# Mutating an antibody Fv against a gammaproteobacterial endonuclease

Target, an endonuclease from Gammaproteobacteria (possibly a single domain): MNWSVYIIIASDHSLYTGITTDICRRWKQHSDGKGGARYFRGRKPTWLAYFEPGHDRSTASRREAEIKKWPKQKKQALLQSDSNQVSQLNGLLPTAT

Starting Fv (H: and L: mark heavy- and light-chain residues, numbered sequentially along each chain; target residues have no prefix): VH: EVQLQQSGAELVKPGASVKLSCTASGFDFTDYDIHWVKQRPEQGLEWIGRIYPGNGNTKYDPKFQGKATITADTSSNTAYLQLSSLTSEDTAVYYCARNKALGYWGQGTTLTVSS VL: DIVLTQSQKFMSTSVGDRVSVTCKASQNVYWFLAWYQQKPGQSPKALIYSASTRYSGVPDRFTGSGSGTDFTLTISNVQSEDLAEYFCQQSGPLPYTFGGGTKLEIK

This is the structural model for those sequences.
């Protein structure tokens, strides 16, 4: 229950979907380029736009795979939906809202 | 159903302070940002700031720093906008609104600052 | 602050027409652009978020388009109840900002 699904808006306007047990650590890894995803070698993370806590590893992985299959417009709408709990991180990380 | 019920109209004198309220129902008050927006006929809509009642975090437009204070009381599901050192420029309609985006709006509170 | 410019302050149309309201941002706001309808004496009503996604209950004759800096709200088959002022609003970088509004009049 300590897994979260997240979406980052990158500097090229693309959406990066991932899962983590520690969103602050994962953000720092992506931002610093030390232990972050290869995705951010040619782009910078700009905003943490989506946060969906309360998963276990299995449910987070399935949710991540589901979201990755969606067209971009559906991912964009997800950022503005009731399932997005990114406001919990206001004041802690660069949130998009 | 999501509702934001705002307090009634206020008539106040310059130099005073006022505290406007916005009471939420139909959703978990601690899970959403509550925003405050000022509307004047010639200046249009201006975002004042927001609070996340779940942890009390606030953010303000710099233009309203020192003028506006946003608070929330999770026991009563109520957000507040306090405006200090009132002048005629504070005469406006004030709205509260809930994210995601500003999808739900209260009915507005008219504030008149007059000697 | 990001300035949102709605270049037409007033527009006039007839029932059944198709009209487009434009909004130009001074900086990239990606898709974080919303549209609101405000009728005289009422609070704003949300129409569109994320540039093109309608809120529940909004008729499909309201469509939003655009990304980045150039956005459009299109009203197809205009109805008499569409008499209102329409505002764009960006919800990307803080502070949030609003367009100056476009008043739609029905002949």
């Amino acid at each position: 229950m300590n897994w979260s699904v997240y979406i980052i808006i990158a500097s090229d306007h693309s959406l990066y979907t991932g899962i983590t047990t520690d969103i602050c650590r994962r953000w720092k890894q992506h931002s610093d380029g030390k232990g972050g995803a290869r995705y951010f070698r040619g782009r910078k993370p700009t905003w943490l736009a989506y946060f969906e806590p309360g998963h276990d590893r299995s449910t987070a992985s399935r949710r991540e795979a589901e979201i990755k299959k969606w067209p971009k417009q559906k991912k964009q709408a997800l950022l503005q939906s009731d399932s997005n709990q990114v406001s919990q991180l206001n004041g802690l990380l660069p949130t998009a809202t | 159903e999501v509702q934001l019920q705002q307090s009634g109209a206020e008539l106040v004198k310059p130099g005073a302070s006022v505290k406007l309220s916005c009471t939420a129902s139909g959703f978990d008050f601690t899970d959403y940002d509550i925003h405050w927006v000022k509307q004047r006929p010639e200046q249009g809509l201006e975002w004042i700031g927001r609070i996340y009642p779940g942890n009390g975090n606030t953010k303000y437009d710099p233009k309203f720093q020192g003028k506006a204070t946003i608070t929330a009381d999770t026991s009563s599901n109520t957000a507040y906008l306090q405006l200090s050192s009132l002048t005629s420029e504070d005469t406006a309609v004030y709205y509260c609104a809930r994210n995601k985006a500003l999808g739900y709006w209260g009915q507005g509170t008219t504030l008149t600052v007059s000697s | 602050d990001i300035v949102l410019t709605q270049s037409q302050k007033f527009m006039s149309t007839s029932v059944g027409d198709r009209v487009s309201v434009t909004c130009k941002a001074s900086q990239n706001v990606y898709w974080f652009l919303a549209w609101y309808q405000q009728k005289p004496g009422q609070s704003p009503k949300a129409l569109i978020y994320s540039a093109s996604t309608r809120y529940s209950g909004v008729p499909d004759r309201f469509t939003g388009s655009g990304s980045g800096t150039d956005f459009t709200l299109t009203i197809s088959n205009v109805q008499s109840e569409d008499l209102a002022e329409y505002f764009c609003q960006q919800s990307g970088p803080l502070p949030y900002t609003f367009g100056g509004g476009t008043k739609l009049e029905i002949k």

All structures and binding effects below were computed, and none was measured at the bench.

## Trial 1: H:Y52H/H:N99S

When H:Y52H/H:N99S was applied, predicted binding weakened sharply, and the starting design remained the current lead. H:Y52 in CDR-H2 had rested against the helix residues S87 and Q88, while H:N99 in CDR-H3 only grazed S87. The variant could not be placed reliably on the target, so the contacts did not reveal which mutation mattered.

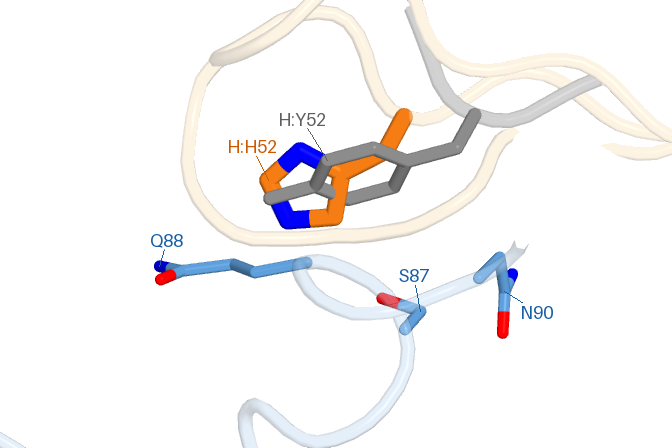
H:Y52H beside S87, Q88 and N90, with the old side chain in gray, the new one in orange and target residues in blue. Throughout, dashed lines are the polar contacts of just the one model drawn; the discussion ignores those that don't recur across predictions.

## Trial 2: H:Y52W/L:Y96F

Following H:Y52W/L:Y96F, the Fv was expected to bind far less tightly than the current lead. Tryptophan added bulk where H:Y52 met S87 and Q88, and phenylalanine removed a hydroxyl from a CDR-L3 residue that brushed T97. Crowding at the helix was conceivable, but no dependable complex emerged to check it.

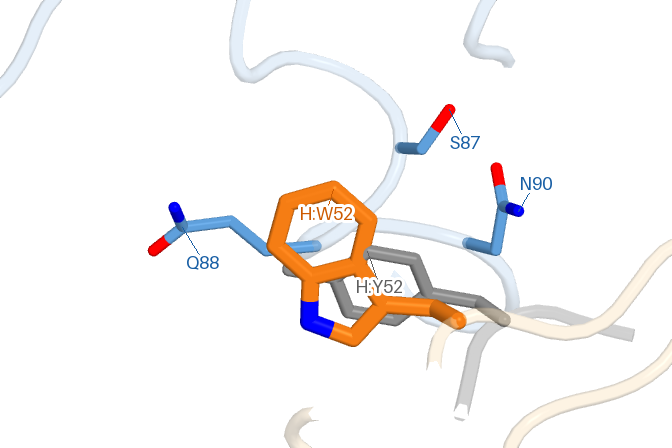
H:Y52W near S87, Q88 and N90.

## Trial 3: H:D33Y

H:D33Y seemed to diminish predicted affinity greatly and was dropped. H:D33 in CDR-H1 had hydrogen-bonded to S87 and N90, whose side chains can donate to a carboxylate. The tyrosine variant had no trustworthy binding mode, suggesting that this version of the Fv could not trade those bonds for a large ring.

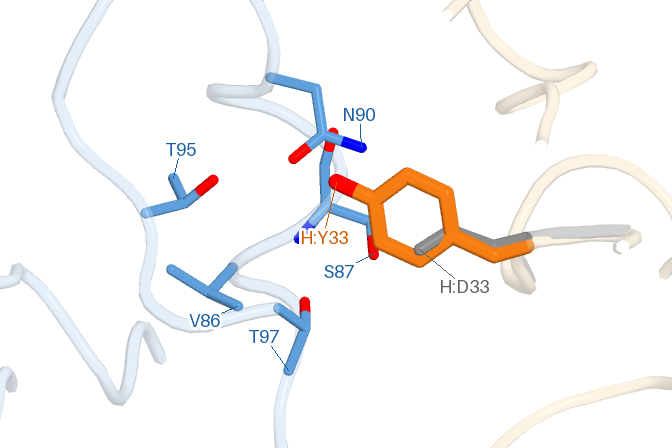
H:D33Y laid onto the earlier design's pose, with V86, S87, N90, T95 and T97.

## Trial 4: H:Y52H/L:Y49F

The computed effect of H:Y52H/L:Y49F on binding was unfavorable, and the pair was set aside. H:H52 made a hydrogen bond to S87 in place of the tyrosine's packing against S87 and Q88. The framework residue L:F49 still lay against A77 and Q80. Lost ring contact at H:52 was the more visible cost, though neither mutation was isolated.

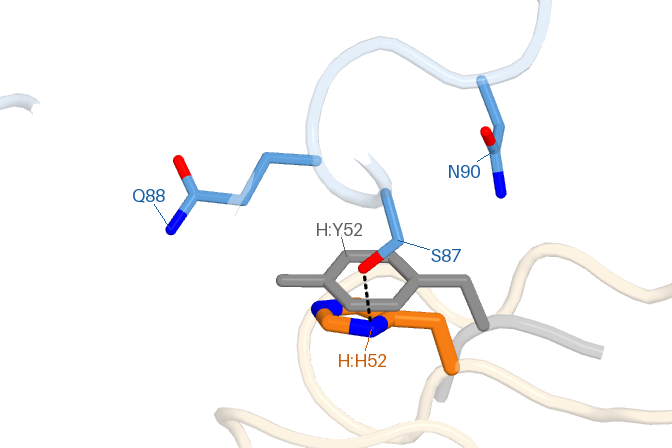
H:Y52H alongside S87, Q88 and N90.

## Trial 5: L:Y49D/L:S52H

With L:Y49D/L:S52H applied, modelled binding fell steeply, leaving the current lead in place. L:Y49 had covered A77 and Q80, and L:S52 in CDR-L2 had hydrogen-bonded to Q73 on the same helix. Aspartate would put a charge beside the methyl group of A77, and histidine needs more room than serine. The variant's placement was too uncertain to confirm either problem.

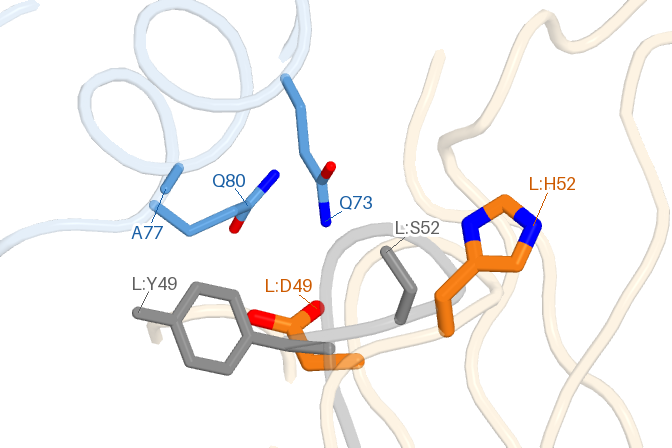
L:Y49D and L:S52H with Q73, A77 and Q80.

## Trial 6: H:D33S/L:F32G

After H:D33S/L:F32G, the Fv was predicted to bind much more weakly, and both were discarded. Serine shortened the side chain that had reached S87 and N90, while glycine deleted the CDR-L1 ring that touched I9 and Q80. No credible complex was obtained, perhaps because both chains lost contact at once.

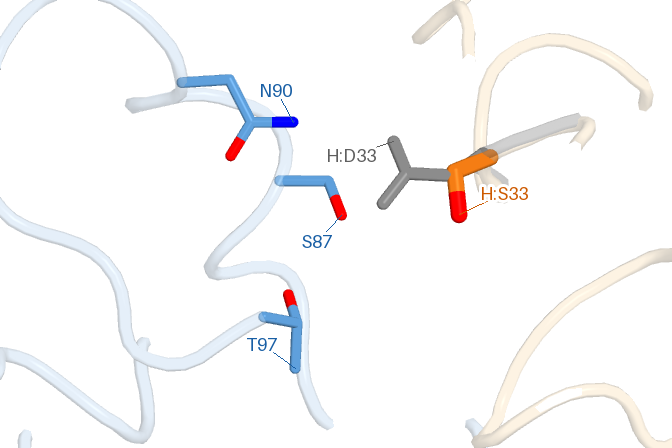
H:D33S laid onto the earlier design's pose, near S87, N90 and T97.

## Trial 7: H:N99G

H:N99G appeared to enhance computed affinity greatly, and the variant became the current lead. The asparagine had only skimmed S87, and glycine made no lasting contact, so the important changes lay elsewhere. H:A101 settled against Q80, and the backbone of L:S50 hydrogen-bonded to it. H:K100 gave up its contacts with Q80 and S81 and its bond to the N84 backbone. Glycine's small size and backbone freedom may have let CDR-H3 sit better around Q80.

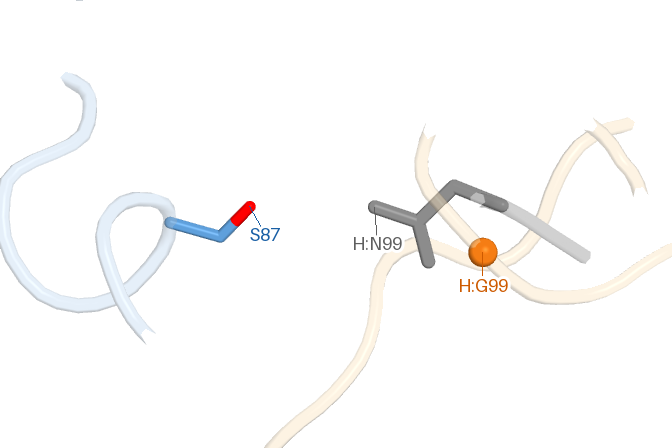
H:N99G next to S87.

## Trial 8: L:F32Y/L:G92R

The predicted effect of L:F32Y/L:G92R was essentially null, so neither was kept. In the current lead, L:F32 touched I9, W47 and Q80, and tyrosine retained only the latter two. L:R92 in CDR-L3 leaned on W47, whose ring is a natural partner for arginine. H:R50 gained a hydrogen bond to the T97 backbone and H:K100 gained one to S87, but H:D33 and H:N55 lost theirs to N90. The changes apparently balanced.

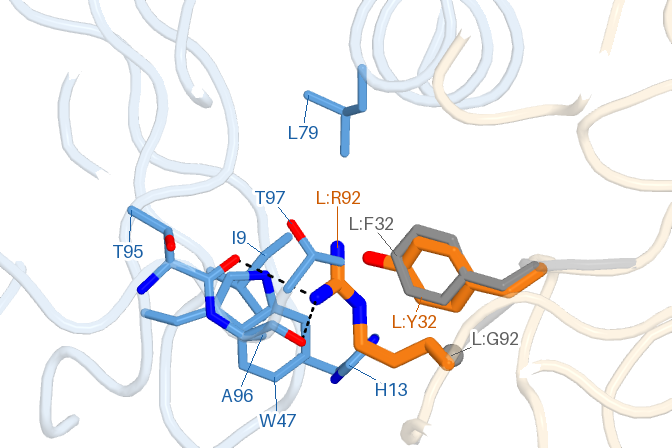
L:F32Y and L:G92R among I9, H13, W47, L79 and T97.

## Trial 9: H:D33Y

When H:D33Y was applied to the lead carrying H:N99G, modelled binding weakened, and the mutation was not kept. This time a complex could be interpreted: the tyrosine lay against S87 and hydrogen-bonded to it, but the aspartate's bond to N90 was gone. H:N55 and H:N57 also left N90, and H:Y52 left S87. New contacts from H:K100 to Q80 and D82 evidently did not compensate.

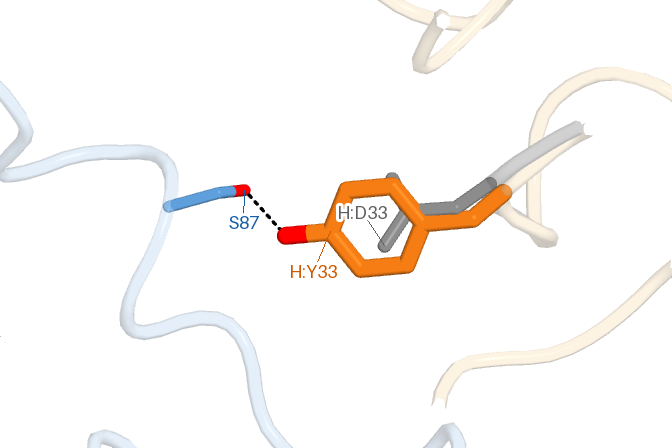
H:D33Y near S87, with the old binder laid onto the new pose.

## Trial 10: H:Y104E/L:F32Y

Following H:Y104E/L:F32Y, the Fv was expected to bind about as tightly as the current lead, which was retained. H:Y104 in CDR-H3 had been at the fringe of D82, and glutamate made no persistent contact, so its like charge probably mattered little. L:Y32 again kept W47 and Q80 but lost I9. Hydrogen bonds from the heavy chain shifted from N90 toward S87.

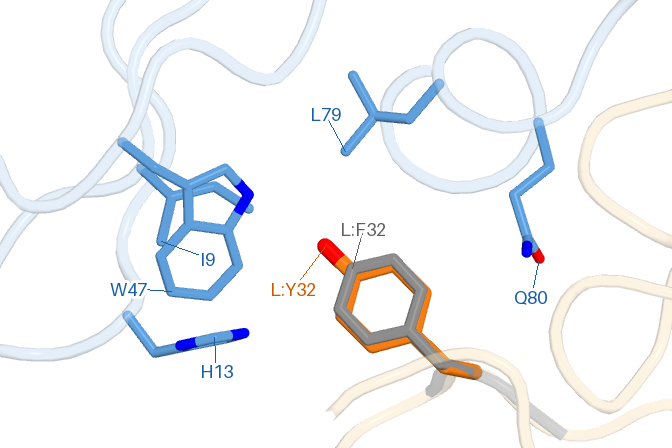
L:F32Y with I9, H13, W47, L79 and Q80.

## Trial 11: L:F32S/L:Y96W

L:F32S/L:Y96W seemed to leave predicted affinity intact and was not carried forward. Serine exchanged the ring's contacts with I9, W47 and Q80 for a hydrogen bond to Q80. L:W96 just reached T97, where the tyrosine had no regular contact in this lead. A ring at L:32 was thus dispensable in this pairing, possibly because the polar bond offset the lost packing.

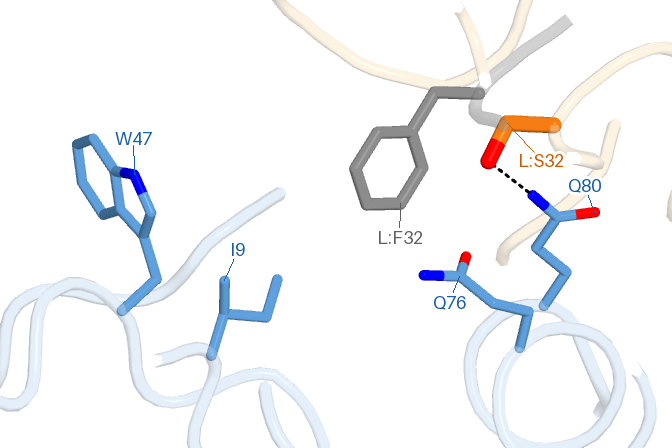
L:F32S with I9, W47, Q76 and Q80.

## Trial 12: L:L94Y

The computed effect of L:L94Y was close to null, and the current lead stood. The CDR-L3 leucine had lightly touched T97, and tyrosine made equally faint contact with S87 and N90. H:Y52 gained hydrogen bonds to Q85 and Q88, while H:D33, H:N55 and H:N57 lost contacts with N90. The heavy chain seemed to change partners without net benefit.

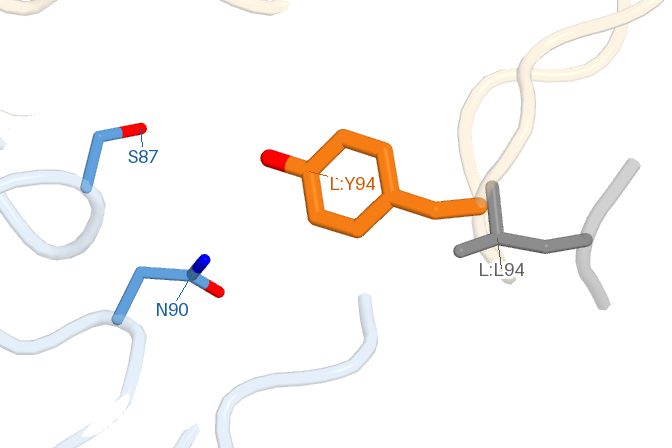
L:L94Y beside S87 and N90.

## Trial 13: L:F32M/L:S50T

When L:F32M/L:S50T was applied, predicted binding weakened, and the pair was rejected. Methionine lost I9 and W47 and scarcely reached Q80. L:S50 in CDR-L2 had hydrogen-bonded to Q80 and the Q76 backbone, whereas threonine merely rested against A77 and Q80. Its extra methyl may have spoiled the bonding geometry, although the two losses could not be separated.

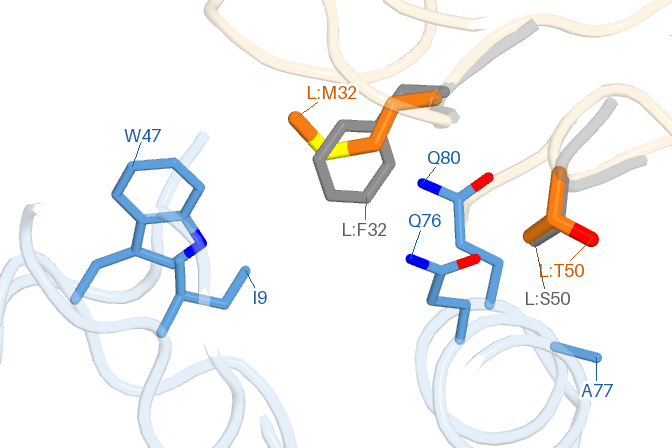
L:S50T and L:F32M with I9, W47, Q76, A77 and Q80.

## Trial 14: H:Y52L/H:R98H

Following H:Y52L/H:R98H, the Fv was expected to bind far less tightly, and neither mutation was adopted. Leucine removed the flat ring against S87 and Q88. H:R98 in CDR-H3 had formed a salt bridge with the loop residue D82, which a shorter, mostly neutral histidine would struggle to replace. The model found no reliable arrangement, so both explanations remained tentative.

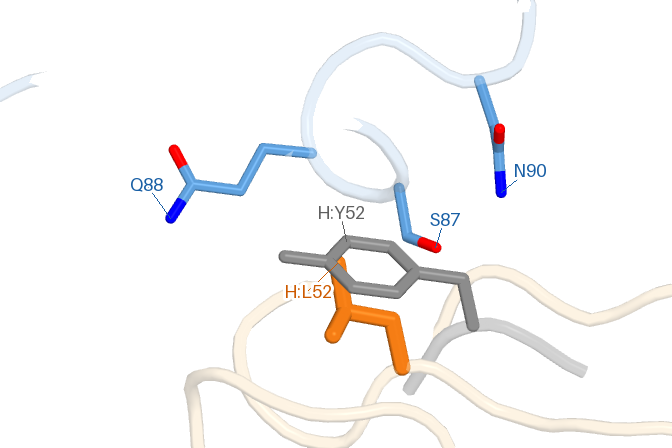
H:Y52L near S87, Q88 and N90.

## Trial 15: H:D33Y/L:L94Y

H:D33Y/L:L94Y appeared to enhance predicted affinity, and this variant became the current lead. H:Y33 hydrogen-bonded to Q88 instead of the aspartate's partners, S87 and N90. L:Y94, replacing a leucine that only brushed T97, hydrogen-bonded to S87 and lay against N90 and T97. H:Y52 and H:N55 gained bonds to Q85 and Q88, respectively.

On the same background, H:D33Y alone had lowered predicted binding and L:L94Y alone had been neutral, so the gain depended on the pair. Plausibly, L:Y94 took over the site that the aspartate vacated, leaving H:Y33 free to reach Q88.

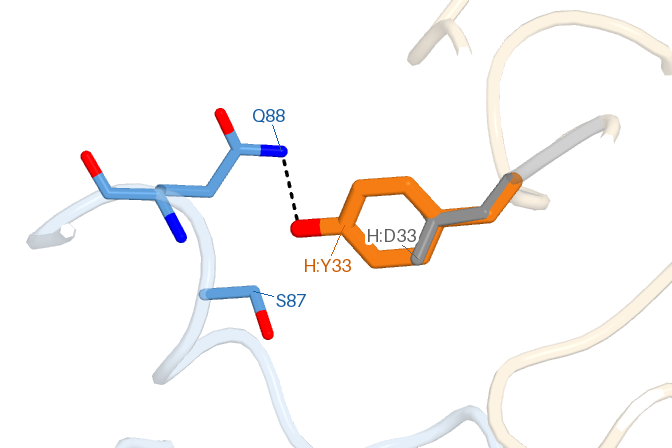
H:D33Y with S87 and Q88, the old binder laid onto the new pose.

## Trial 16: L:S52N

The modelled effect of L:S52N on binding was about null, so serine stayed. Asparagine preserved the hydrogen bond to Q73 and added some packing against it. Either small polar side chain appeared to satisfy this glutamine.

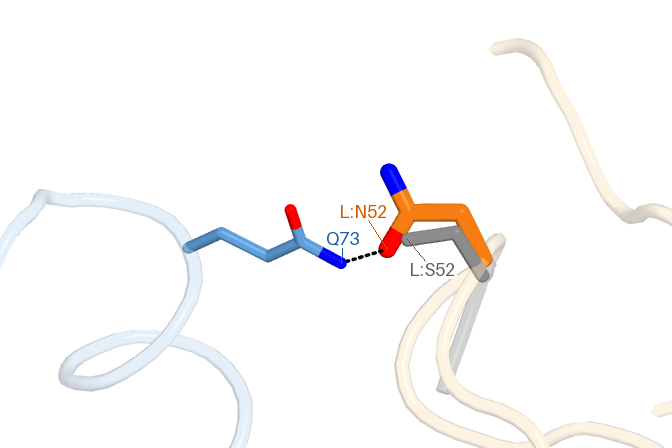
L:S52N beside Q73.

## Trial 17: H:Y32H/L:V29I

When H:Y32H/L:V29I was applied, predicted binding strengthened, and the variant became the current lead. H:Y32 in CDR-H1 had simply rested against D82; histidine kept that contact and added a hydrogen bond, as suits a ring NH facing a carboxylate. H:Y33 gained packing and a backbone bond to D82, plus a bond to the N84 backbone, while H:K100 lost its bond to S87. Neither valine nor isoleucine at L:29 in CDR-L1 held a target contact. Histidine offered the more direct explanation, but an indirect contribution from L:V29I could not be excluded.

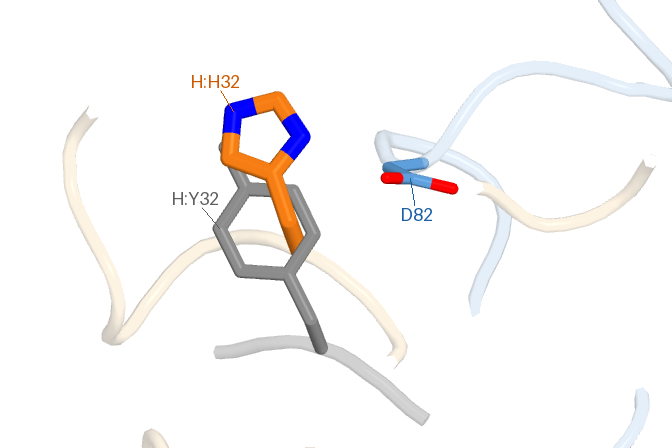
H:Y32H next to D82.

## Trial 18: H:Y52V/L:F32N

After H:Y52V/L:F32N, the Fv was predicted to bind much less tightly, and the current lead was unchanged. H:Y52 had lain against Q88, and L:F32 by now touched I9, L79, Q80, A96 and T97. Valine had less reach, and asparagine put an amide in a largely nonpolar site. Without a convincing complex, the loss could not be assigned to either.

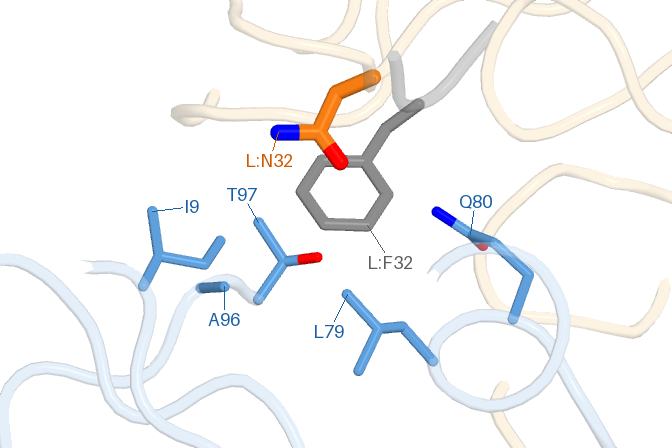
L:F32N with I9, L79, Q80, A96 and T97.

## Final design

The best design came from trial 17 and carried H:Y32H/H:D33Y/H:N99G/L:V29I/L:L94Y. Its interface was modelled with confidence, and its predicted binding was far better than that of the starting Fv.

Final sequence: VH: EVQLQQSGAELVKPGASVKLSCTASGFDFTDHYIHWVKQRPEQGLEWIGRIYPGNGNTKYDPKFQGKATITADTSSNTAYLQLSSLTSEDTAVYYCARGKALGYWGQGTTLTVSS VL: DIVLTQSQKFMSTSVGDRVSVTCKASQNIYWFLAWYQQKPGQSPKALIYSASTRYSGVPDRFTGSGSGTDFTLTISNVQSEDLAEYFCQQSGPYPYTFGGGTKLEIK

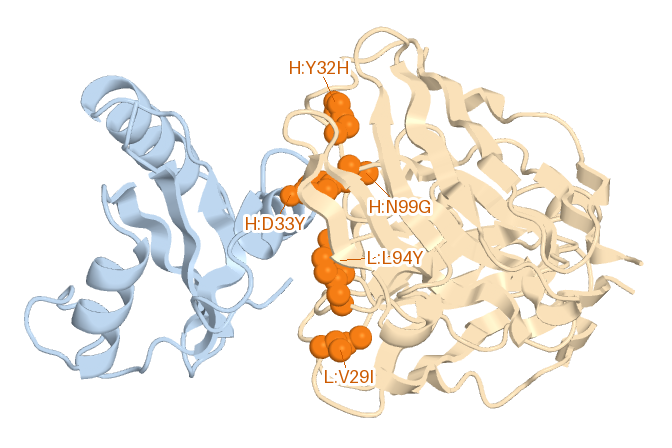
The whole final complex, with the target in pale blue, the binder in pale orange and side chains that differ from the start as orange spheres.

## What the predictions favored

On the light chain, the predictions favored aromatic cover for the target's nonpolar patch. L:Y30, L:W31 and L:F32 together met I9, L15, W47 and L79, and L:Y49 lay across A77 and Q80. Small hydroxyl residues suited the helix glutamines, with L:S50 bonding to the Q76 backbone, L:T53 to Q73 and L:S91 to Q80. L:32 tolerated tyrosine or serine in the pairs tried, whereas pairs containing glycine, methionine or asparagine there fared worse.

On the heavy chain, glycine at H:99 gave the largest predicted gain, probably by helping H:K100 and H:A101 settle near Q80. The D82 loop suited hydrogen-bond donors, supplied by H:H32 and the backbones of H:Y33 and H:K100. Around S87 and Q88, tyrosines at H:33 and L:94 were favored as a pair, alongside H:Y52.

The predictions argued against introducing H:D33Y without L:L94Y. They also discouraged replacing H:Y52, since every variant that did so lost predicted affinity, though each carried a second mutation. With the same caveat, they counselled against aspartate at L:49, threonine at L:50 and histidine at H:98.